User: The target is the TNase-like domain of human Staphylococcal nuclease domain-containing protein 1.

Target sequence: KPVNAIIEHVRDGSVVRALLLPDYYLVTVMLSGIKCPTFRREADGSETPEPFAAEAKFFTESRLLQRDVQIILESCHNQNILGTILHPNGNITELLLKEGFARCVDWSIAVYTRGAEKLRAAERFAKERRLRIWRD

Starting nanobody, numbered sequentially: QLQLVESGGGLVQPGGSLRLSCAASGFTVRDYYMAWVRQPHGKGLEYIATILPKRGGKWYSDSVKGRFTISRDNAKNTLYLQMNSLKPEDTAMYYCARLARRGLRLEIDYKGQGTQVTVSS

Modelled complex:
């Protein structure tokens, strides 16, 4: 059951904060099936990006930040929601994989409802072309 | 010392326009989720528009989407609601509200006195 939402903040390429409407829930949503490079918090409060973390974040921000979207809430895991974000310009989960910004995650892909094989194929596309996180 | 003062309401004919203002003091409007809510006589509160902190993403209920525009002027610390193509169904008391997170929800933590909007021929 898709819910209406606005993406309020993008933590990294695969993790966002969304305001769910009309009920006004403010939740963290992790994209089901994938994981992007993230930002490691250091003891001094600074953040150290993993390779391509900033680029993956920007990829997601430029497409979703402050936009009306629909989110499929696929699972709840340790107070985090796993979901898929629907936008007319495409499925960001597949796009992140195909661009080499994300990898498939076995435990998470099990709850993905839009065809796990499509995610695996998008990942293979990026691996074969040694895109971004696959460049070695 | 938090204060929200709505103004700009009044009587208007169907199809007309009004601009509501909400002067805020005691806090910085840009830093909070702000909303316009309305209450028709004898009915409950309806959230009609919300503006997000800082970057200012906007949401509208289906009842007003395409006709109303929420905005803010950070220099004047003021929230606005531009209301176009007004209908008799828009008749209500209109309130400016500040929202705060309570658990997993945003809720009204402060609301002004309201300004009446009446749409009638």
């Amino acid at each position: 059951k898709p819910v209406n939402a606005i993406i309020e903040h993008v933590r990294d390429g695969s993790v966002v904060r969304a305001l769910l409407l009309p009920d006004y829930y403010l939740v963290t949503v992790m994209l089901s099936g994938i994981k992007c490079p993230t930002f490691r918090r250091e003891a001094d409060g600074s953040e150290t990006p993993e390779p391509f973390a900033a680029e993956a974040k920007f990829f997601t921000e430029s497409r979703l930040l402050q936009r009306d979207v629909q989110i499929i809430l696929e699972s709840c895991h340790n107070q985090n929601i796993l979901g898929t974000i629907l936008h007319p310009n495409g499925n960001i989960t597949e796009l992140l994989l195909k661009e080499g910004f994300a990898r498939c995650v076995d435990w998470s892909i099990a709850v993905y409802t839009r065809g796990a094989e499509k995610l695996r194929a998008a990942e293979r596309f990026a691996k074969e072309r040694r895109l971004r996180i696959w460049r070695d | 010392q938090l204060q929200l003062v709505e103004s700009g309401g009044g009587l208007v004919q169907p199809g007309g326009s009004l601009r509501l203002s909400c002067a805020a003091s005691g806090f910085t409007v840009r830093d909070y989720y702000m909303a316009w809510v309305r209450q028709p006589h004898g009915k409950g509160l309806e959230y009609i528009a919300t503006i997000l902190p800082k970057r200012g993403g906007k949401w509208y209920s289906d009842s007003v989407k395409g006709r109303f525009t929420i905005s803010r002027d950070n220099a004047k610390n003021t929230l606005y609601l531009q209301m176009n193509s007004l209908k008799p169904e828009d008749t209500a008391m209109y309130y400016c509200a500040r929202l705060a997170r309570r658990g997993l929800r945003l809720e009204i933590d402060y609301k002004g006195q309201g300004t009446q909007v009446t749409v009638s021929s």

Model: Every structure and outcome here is a computed view of the interface, not a laboratory measurement.

User: What does W59->Y do, just after the binder's CDR2 loop?

Model: Predicted binding is slightly reduced. The tryptophan lies against target I6, L21, P22 and Y24, while tyrosine keeps only L21, so the smaller ring probably covers this nonpolar patch less well. The starting nanobody remains the working design.

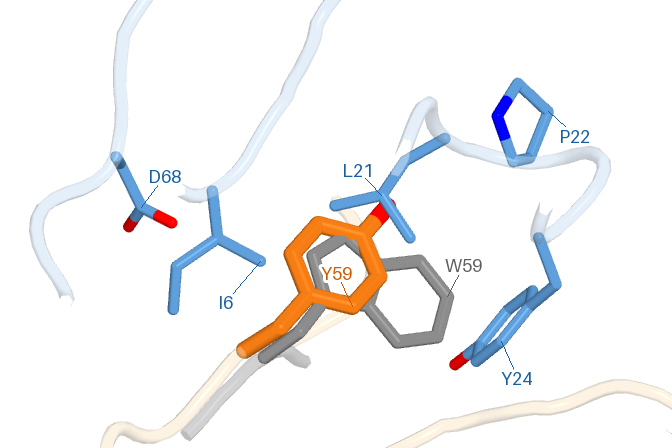
W59->Y with target I6, L21, P22, Y24 and D68, showing the old side chain in gray, the new in orange and target residues in blue. Throughout, dashed lines are the polar contacts of just the one model drawn; only those that persist from model to model count as bonds in the text.

User: What about G56->E + L104->T + R105->K, spanning CDR2 and CDR3?

Model: Predicted binding is essentially unchanged. Binder position 56 only grazes target Q66 either way. T104 loses the packing against target Y25 but retains the backbone hydrogen bond with L26. K105 still rests on target Y25, without arginine's hydrogen bond to the D23 backbone. These mutations are not kept.

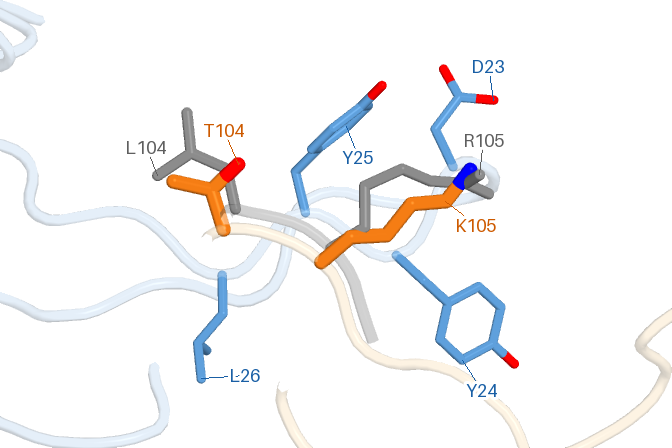
L104->T + R105->K beside target D23, Y24, Y25 and L26.

User: And G57->A, in CDR2?

Model: It leaves predicted binding about the same. Alanine preserves the backbone hydrogen bond to target Q66 and adds packing against I6 and Q66. Binder P53 and G56 also gain backbone bonds to that glutamine, and L104 meets target Q79. The extra contacts bring no evident benefit, and the working design stays as it is.

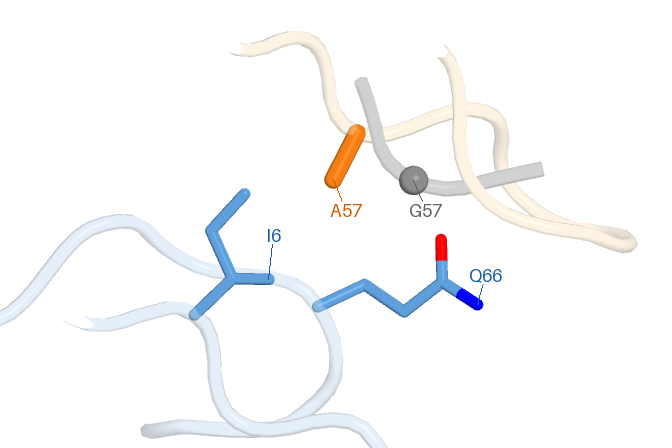
G57->A with target I6 and Q66.

User: How does L104->M fare in CDR3?

Model: Predicted binding holds level, so leucine stays. Methionine maintains the contact with target Y25 and the backbone bond with L26. Its longer, flexible chain also reaches target Q79, to which binder R101 now hydrogen bonds, but engaging Q79 appears to add little.

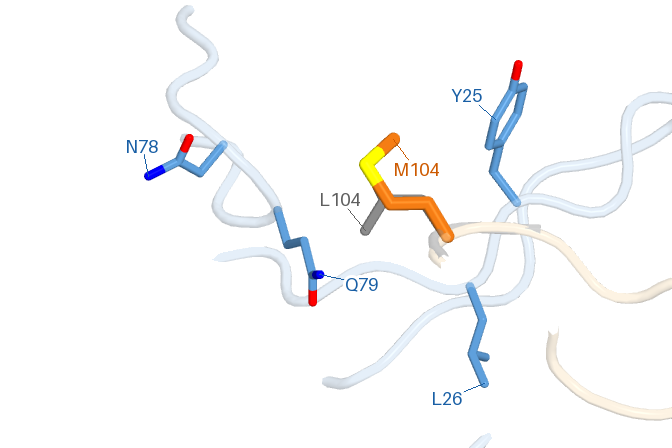
L104->M among target Y25, L26, N78 and Q79.

User: What happens with D31->S, in CDR1?

Model: There is no appreciable change in predicted binding. Neither residue has a lasting contact with the target, which may be why removing the charge matters so little. Binder Y33 stops packing against target E8, at no apparent cost. The working design keeps D31.

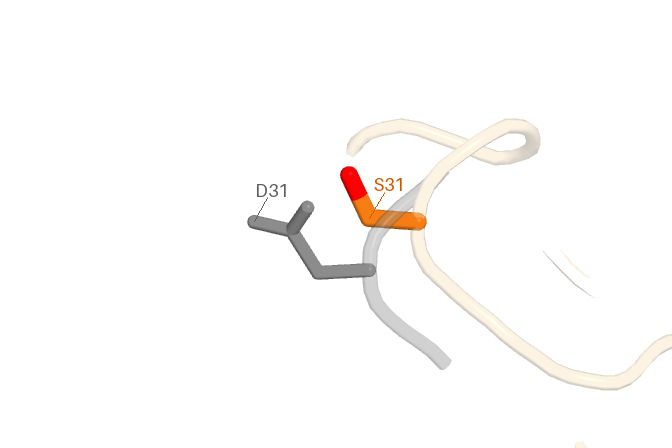
D31->S, with no target residue near enough to draw.

User: What about R105->W, in CDR3?

Model: This is predicted to weaken binding greatly. Arginine hydrogen bonds to the backbone of target D23 and leans on Y25. With tryptophan, no reliable bound arrangement emerges, so there are no new contacts to interpret. The earlier lysine variant tolerates losing the D23 bond, suggesting that the trouble is a bulky, rigid ring or the missing positive charge. R105 stays.

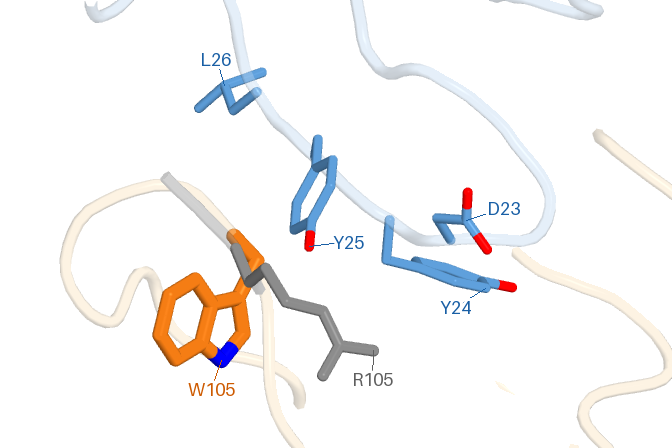
R105->W with target D23, Y24, Y25 and L26.

User: Does L104->I make a difference?

Model: Predicted binding is effectively unchanged. Isoleucine branches closer to the backbone, yet it also touches target Y25 and pairs with the L26 backbone. Next door, binder R105 trades its hydrogen bond to the target's D23 backbone for one to Y25. The mutation is not carried forward.

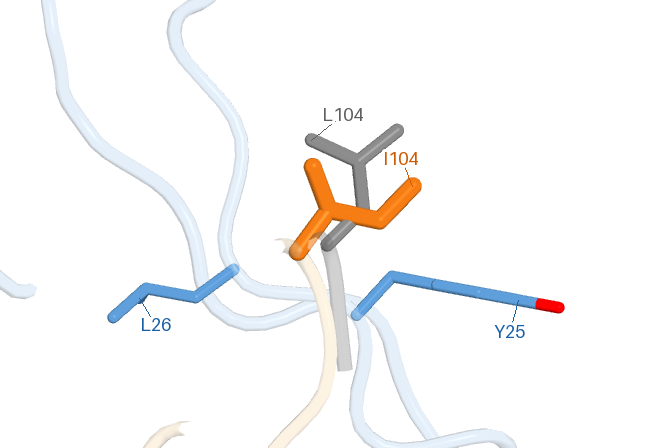
L104->I next to target Y25 and L26.

User: And a polar residue there, L104->N?

Model: Binding is predicted to stay about the same. Asparagine holds the contacts with target Y25 and L26, binder P53 and G56 gain backbone bonds to target Q66, and binder L106 reaches target L26. Position 104 seems to work mainly through its backbone, which would explain its tolerance. The working design is still the starting sequence.

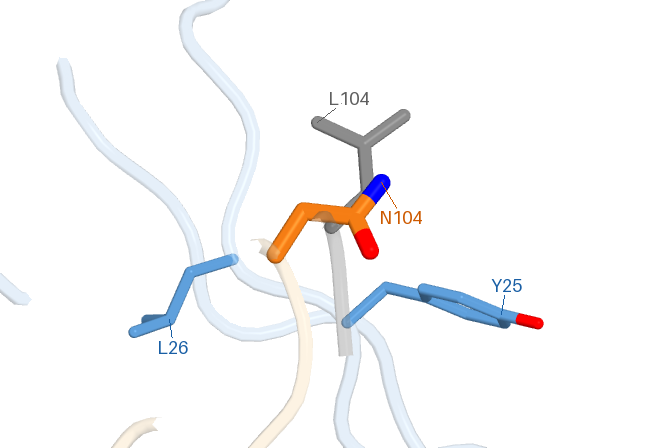
L104->N next to target Y25 and L26.

User: What does Y33->F + G57->A + W59->Y do, combining a CDR1 mutation with two earlier ones?

Model: Predicted binding is greatly improved, and this variant becomes the working design. Without the hydroxyl, F33 gives up the hydrogen bond to target E8, but still packs there and now meets L26. A57 adds packing to its backbone bond with target Q66. Y59 covers target L21 and Y24, letting go of I6 and P22. Binder L104 and L106 also gain contacts with target V27 and L26, respectively.

A more nonpolar ring may suit the surface around target L26. Neither G57->A nor W59->Y helps alone, which points to F33 or to cooperation among the mutations, but this variant cannot separate those explanations.

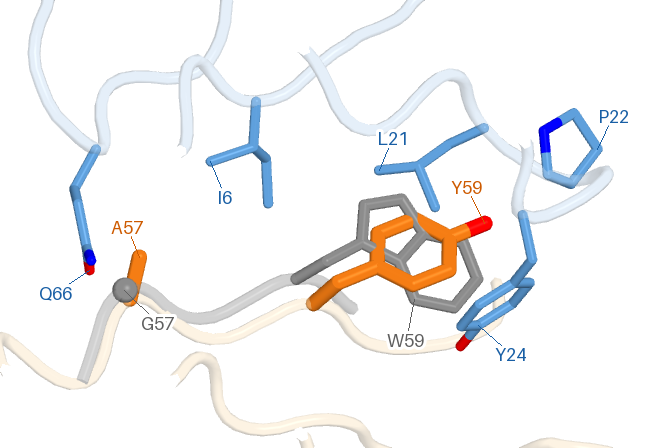
G57->A + W59->Y with target I6, L21, P22, Y24 and Q66.

User: How about I108->P, toward the end of CDR3?

Model: It is predicted to strengthen binding slightly and is carried forward. Neither residue steadily touches the target, but binder R101 no longer sits close to the similarly positive target R17. Proline restricts the backbone, so it may shape the loop in a way that eases this repulsion.

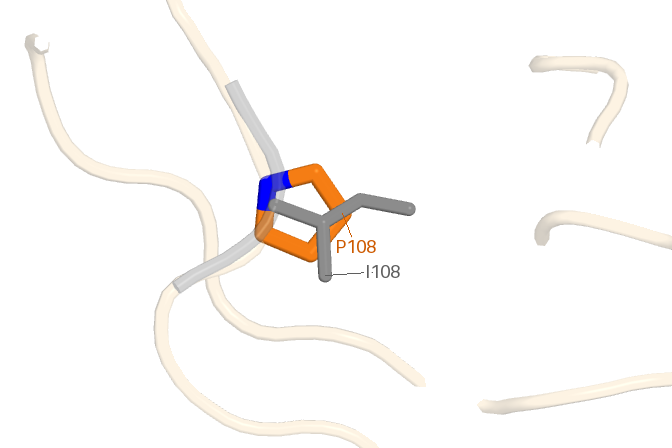
I108->P, with no target residue close enough to show.

User: What comes of F33->L + L104->Y + L106->F, across CDR1 and CDR3?

Model: Predicted binding is sharply reduced, and the variant is dropped. In the working design, F33 contacts target E8 and L26, L104 contacts Y25 and V27, and L106 contacts L19, Y24 and L26. Both binder leucines also pair with the target backbone. The variant cannot be placed on the target with confidence. Larger rings might crowd that pairing, or position 33 might need its ring, but no single mutation can be blamed.

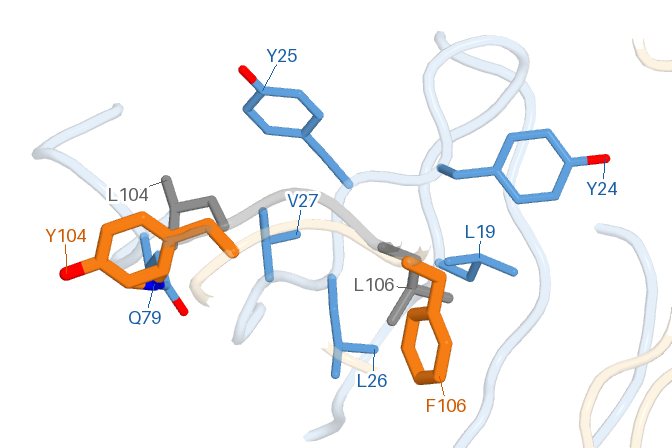
L104->Y + L106->F with target L19, Y24, Y25, L26, V27 and Q79.

User: And L99->M, near the start of CDR3?

Model: That is predicted to weaken binding. Leucine sits against target Y24, whereas methionine finds no stable contact. Binder R105 also loses its bond to the target's D23 backbone, and L106 loses touch with target L26. The branched leucine may both fit the tyrosine and brace the loop, and it stays.

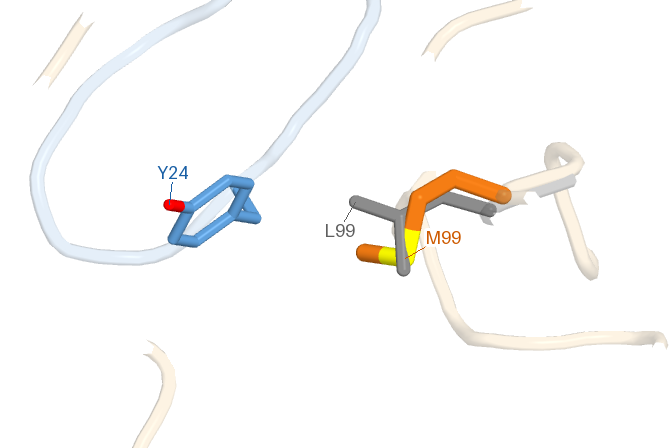
L99->M beside target Y24.

User: What is the effect of R55->G, in CDR2?

Model: Predicted binding is slightly improved, so G55 joins the working design. Arginine lies along target L65 and Q66, while glycine merely brushes Q66. These contacts do not explain the gain, though glycine's backbone freedom could let the loop turn with less strain.

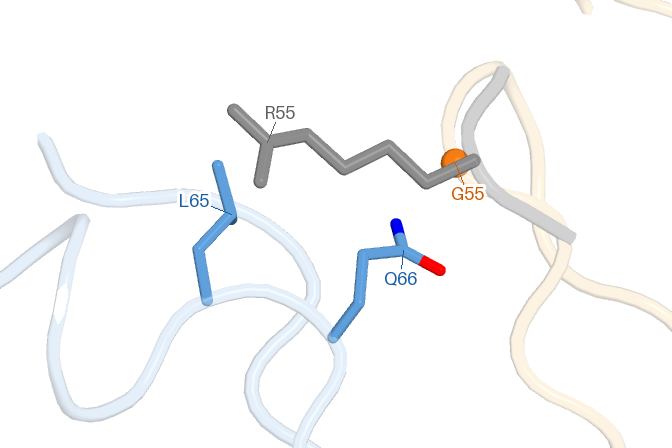
R55->G with target L65 and Q66.

User: What does L104->T do by itself in this working design?

Model: It leaves predicted binding practically unchanged and is not adopted. The shorter threonine again loses contact with target Y25 while preserving the backbone bond with L26. That supports the idea that side-chain packing here is dispensable.

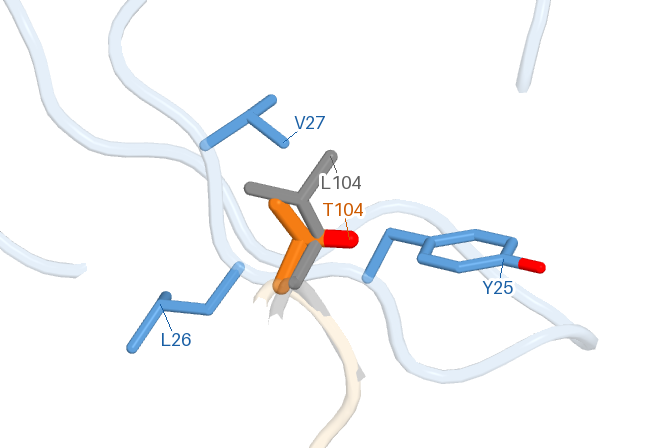
L104->T with target Y25, L26 and V27.

User: And L104->I in this background?

Model: Predicted binding again stays level. Isoleucine keeps the contacts with target Y25 and L26 and adds V27, while binder R105 loses its bond to the target's D23 backbone and its packing against Y24. These shifts may offset each other or simply be minor. L104 remains.

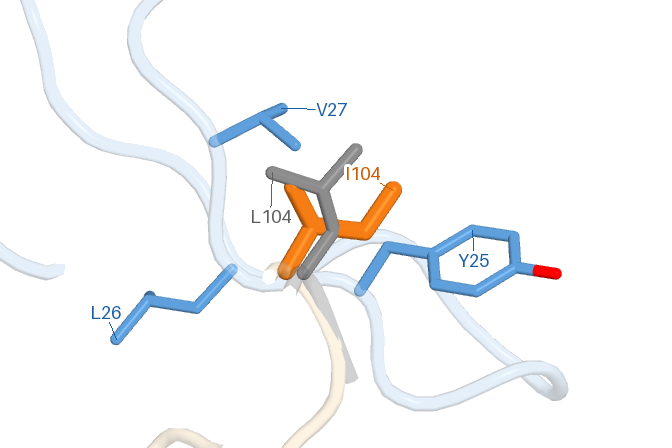
L104->I with target Y25, L26 and V27.

User: How does A57->H fare in CDR2?

Model: It is predicted to weaken binding slightly. Histidine retains alanine's contacts with target Q66, touches I6, and adds hydrogen bonds to D68 and the Q66 backbone. Binder L52 also reaches target Q66. However, binder G56 loses its backbone bond to that residue, Y59 leaves target P22, and R101 stops packing against target L26. Accommodating the ring may cost more than its new bonds return, so alanine stays.

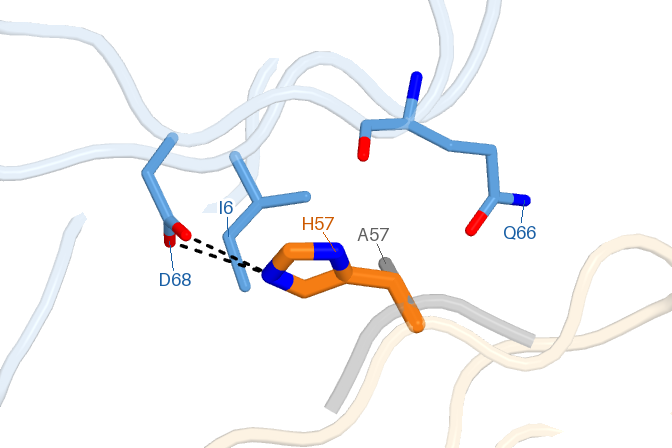
A57->H with target I6, Q66 and D68.

User: What about F33->Y, restoring the original CDR1 residue?

Model: Predicted binding is greatly reduced, so F33 is retained. Both rings contact target E8 and L26, but this tyrosine lacks the hydrogen bond to E8 seen in the starting design. Binder G56 also loses its backbone bond to target Q66, and R105 its packing against target Y24. The hydroxyl is the only chemical difference, and it may be costly to bury or may nudge the binder out of position. This variant isolates the value of F33, at least in this background.

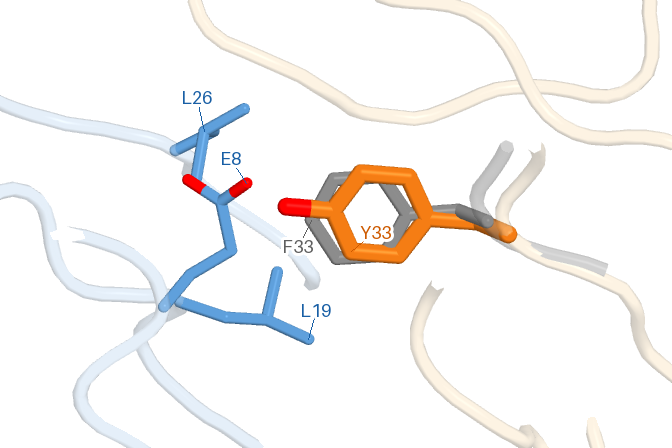
F33->Y with target E8, L19 and L26.

User: Which design comes out best overall?

Model: The one carrying Y33->F + R55->G + G57->A + W59->Y + I108->P. Its interface is confidently modelled, and its predicted binding is greatly improved over the start.

Its sequence: QLQLVESGGGLVQPGGSLRLSCAASGFTVRDYFMAWVRQPHGKGLEYIATILPKGGAKYYSDSVKGRFTISRDNAKNTLYLQMNSLKPEDTAMYYCARLARRGLRLEPDYKGQGTQVTVSS

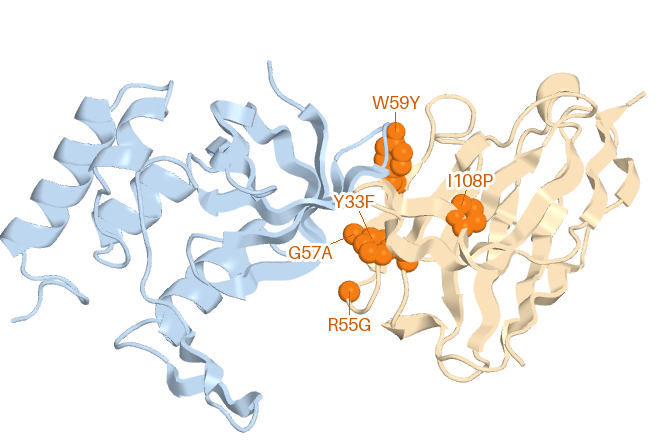
The whole final complex, with the target in pale blue, the binder in pale orange and side chains that differ from the start as orange spheres.

User: What does this target want from a binder?

Model: The predictions favor backbone pairing along the target strand from Y24 to L26, surrounded by closely fitting nonpolar side chains. Binder positions 104 and 106 supply the pairing. Target Y24 is enclosed by binder Y47, T50, Y59, L99, R105 and L106, with a hydrogen bond from T50, while target L26 meets binder F33, R101 and L106. In CDR2, L52 rests on target I6 and E8, and the backbones of P53, G56 and A57 hold target Q66.

On the binder, the clearest predicted preferences are phenylalanine at 33, leucine at 99 and a slender, positive side chain at 105. Glycine at 55 and proline at 108 help slightly, and a small residue suits 57. Tyrosine serves at 59 alongside F33 and A57, though it is slightly unfavorable alone. Position 104 accepts leucine, isoleucine, methionine, threonine or asparagine.

The predictions argue against tyrosine at 33, methionine at 99, tryptophan at 105 and, mildly, histidine at 57. They also disfavor combining leucine at 33 with aromatic rings at 104 and 106.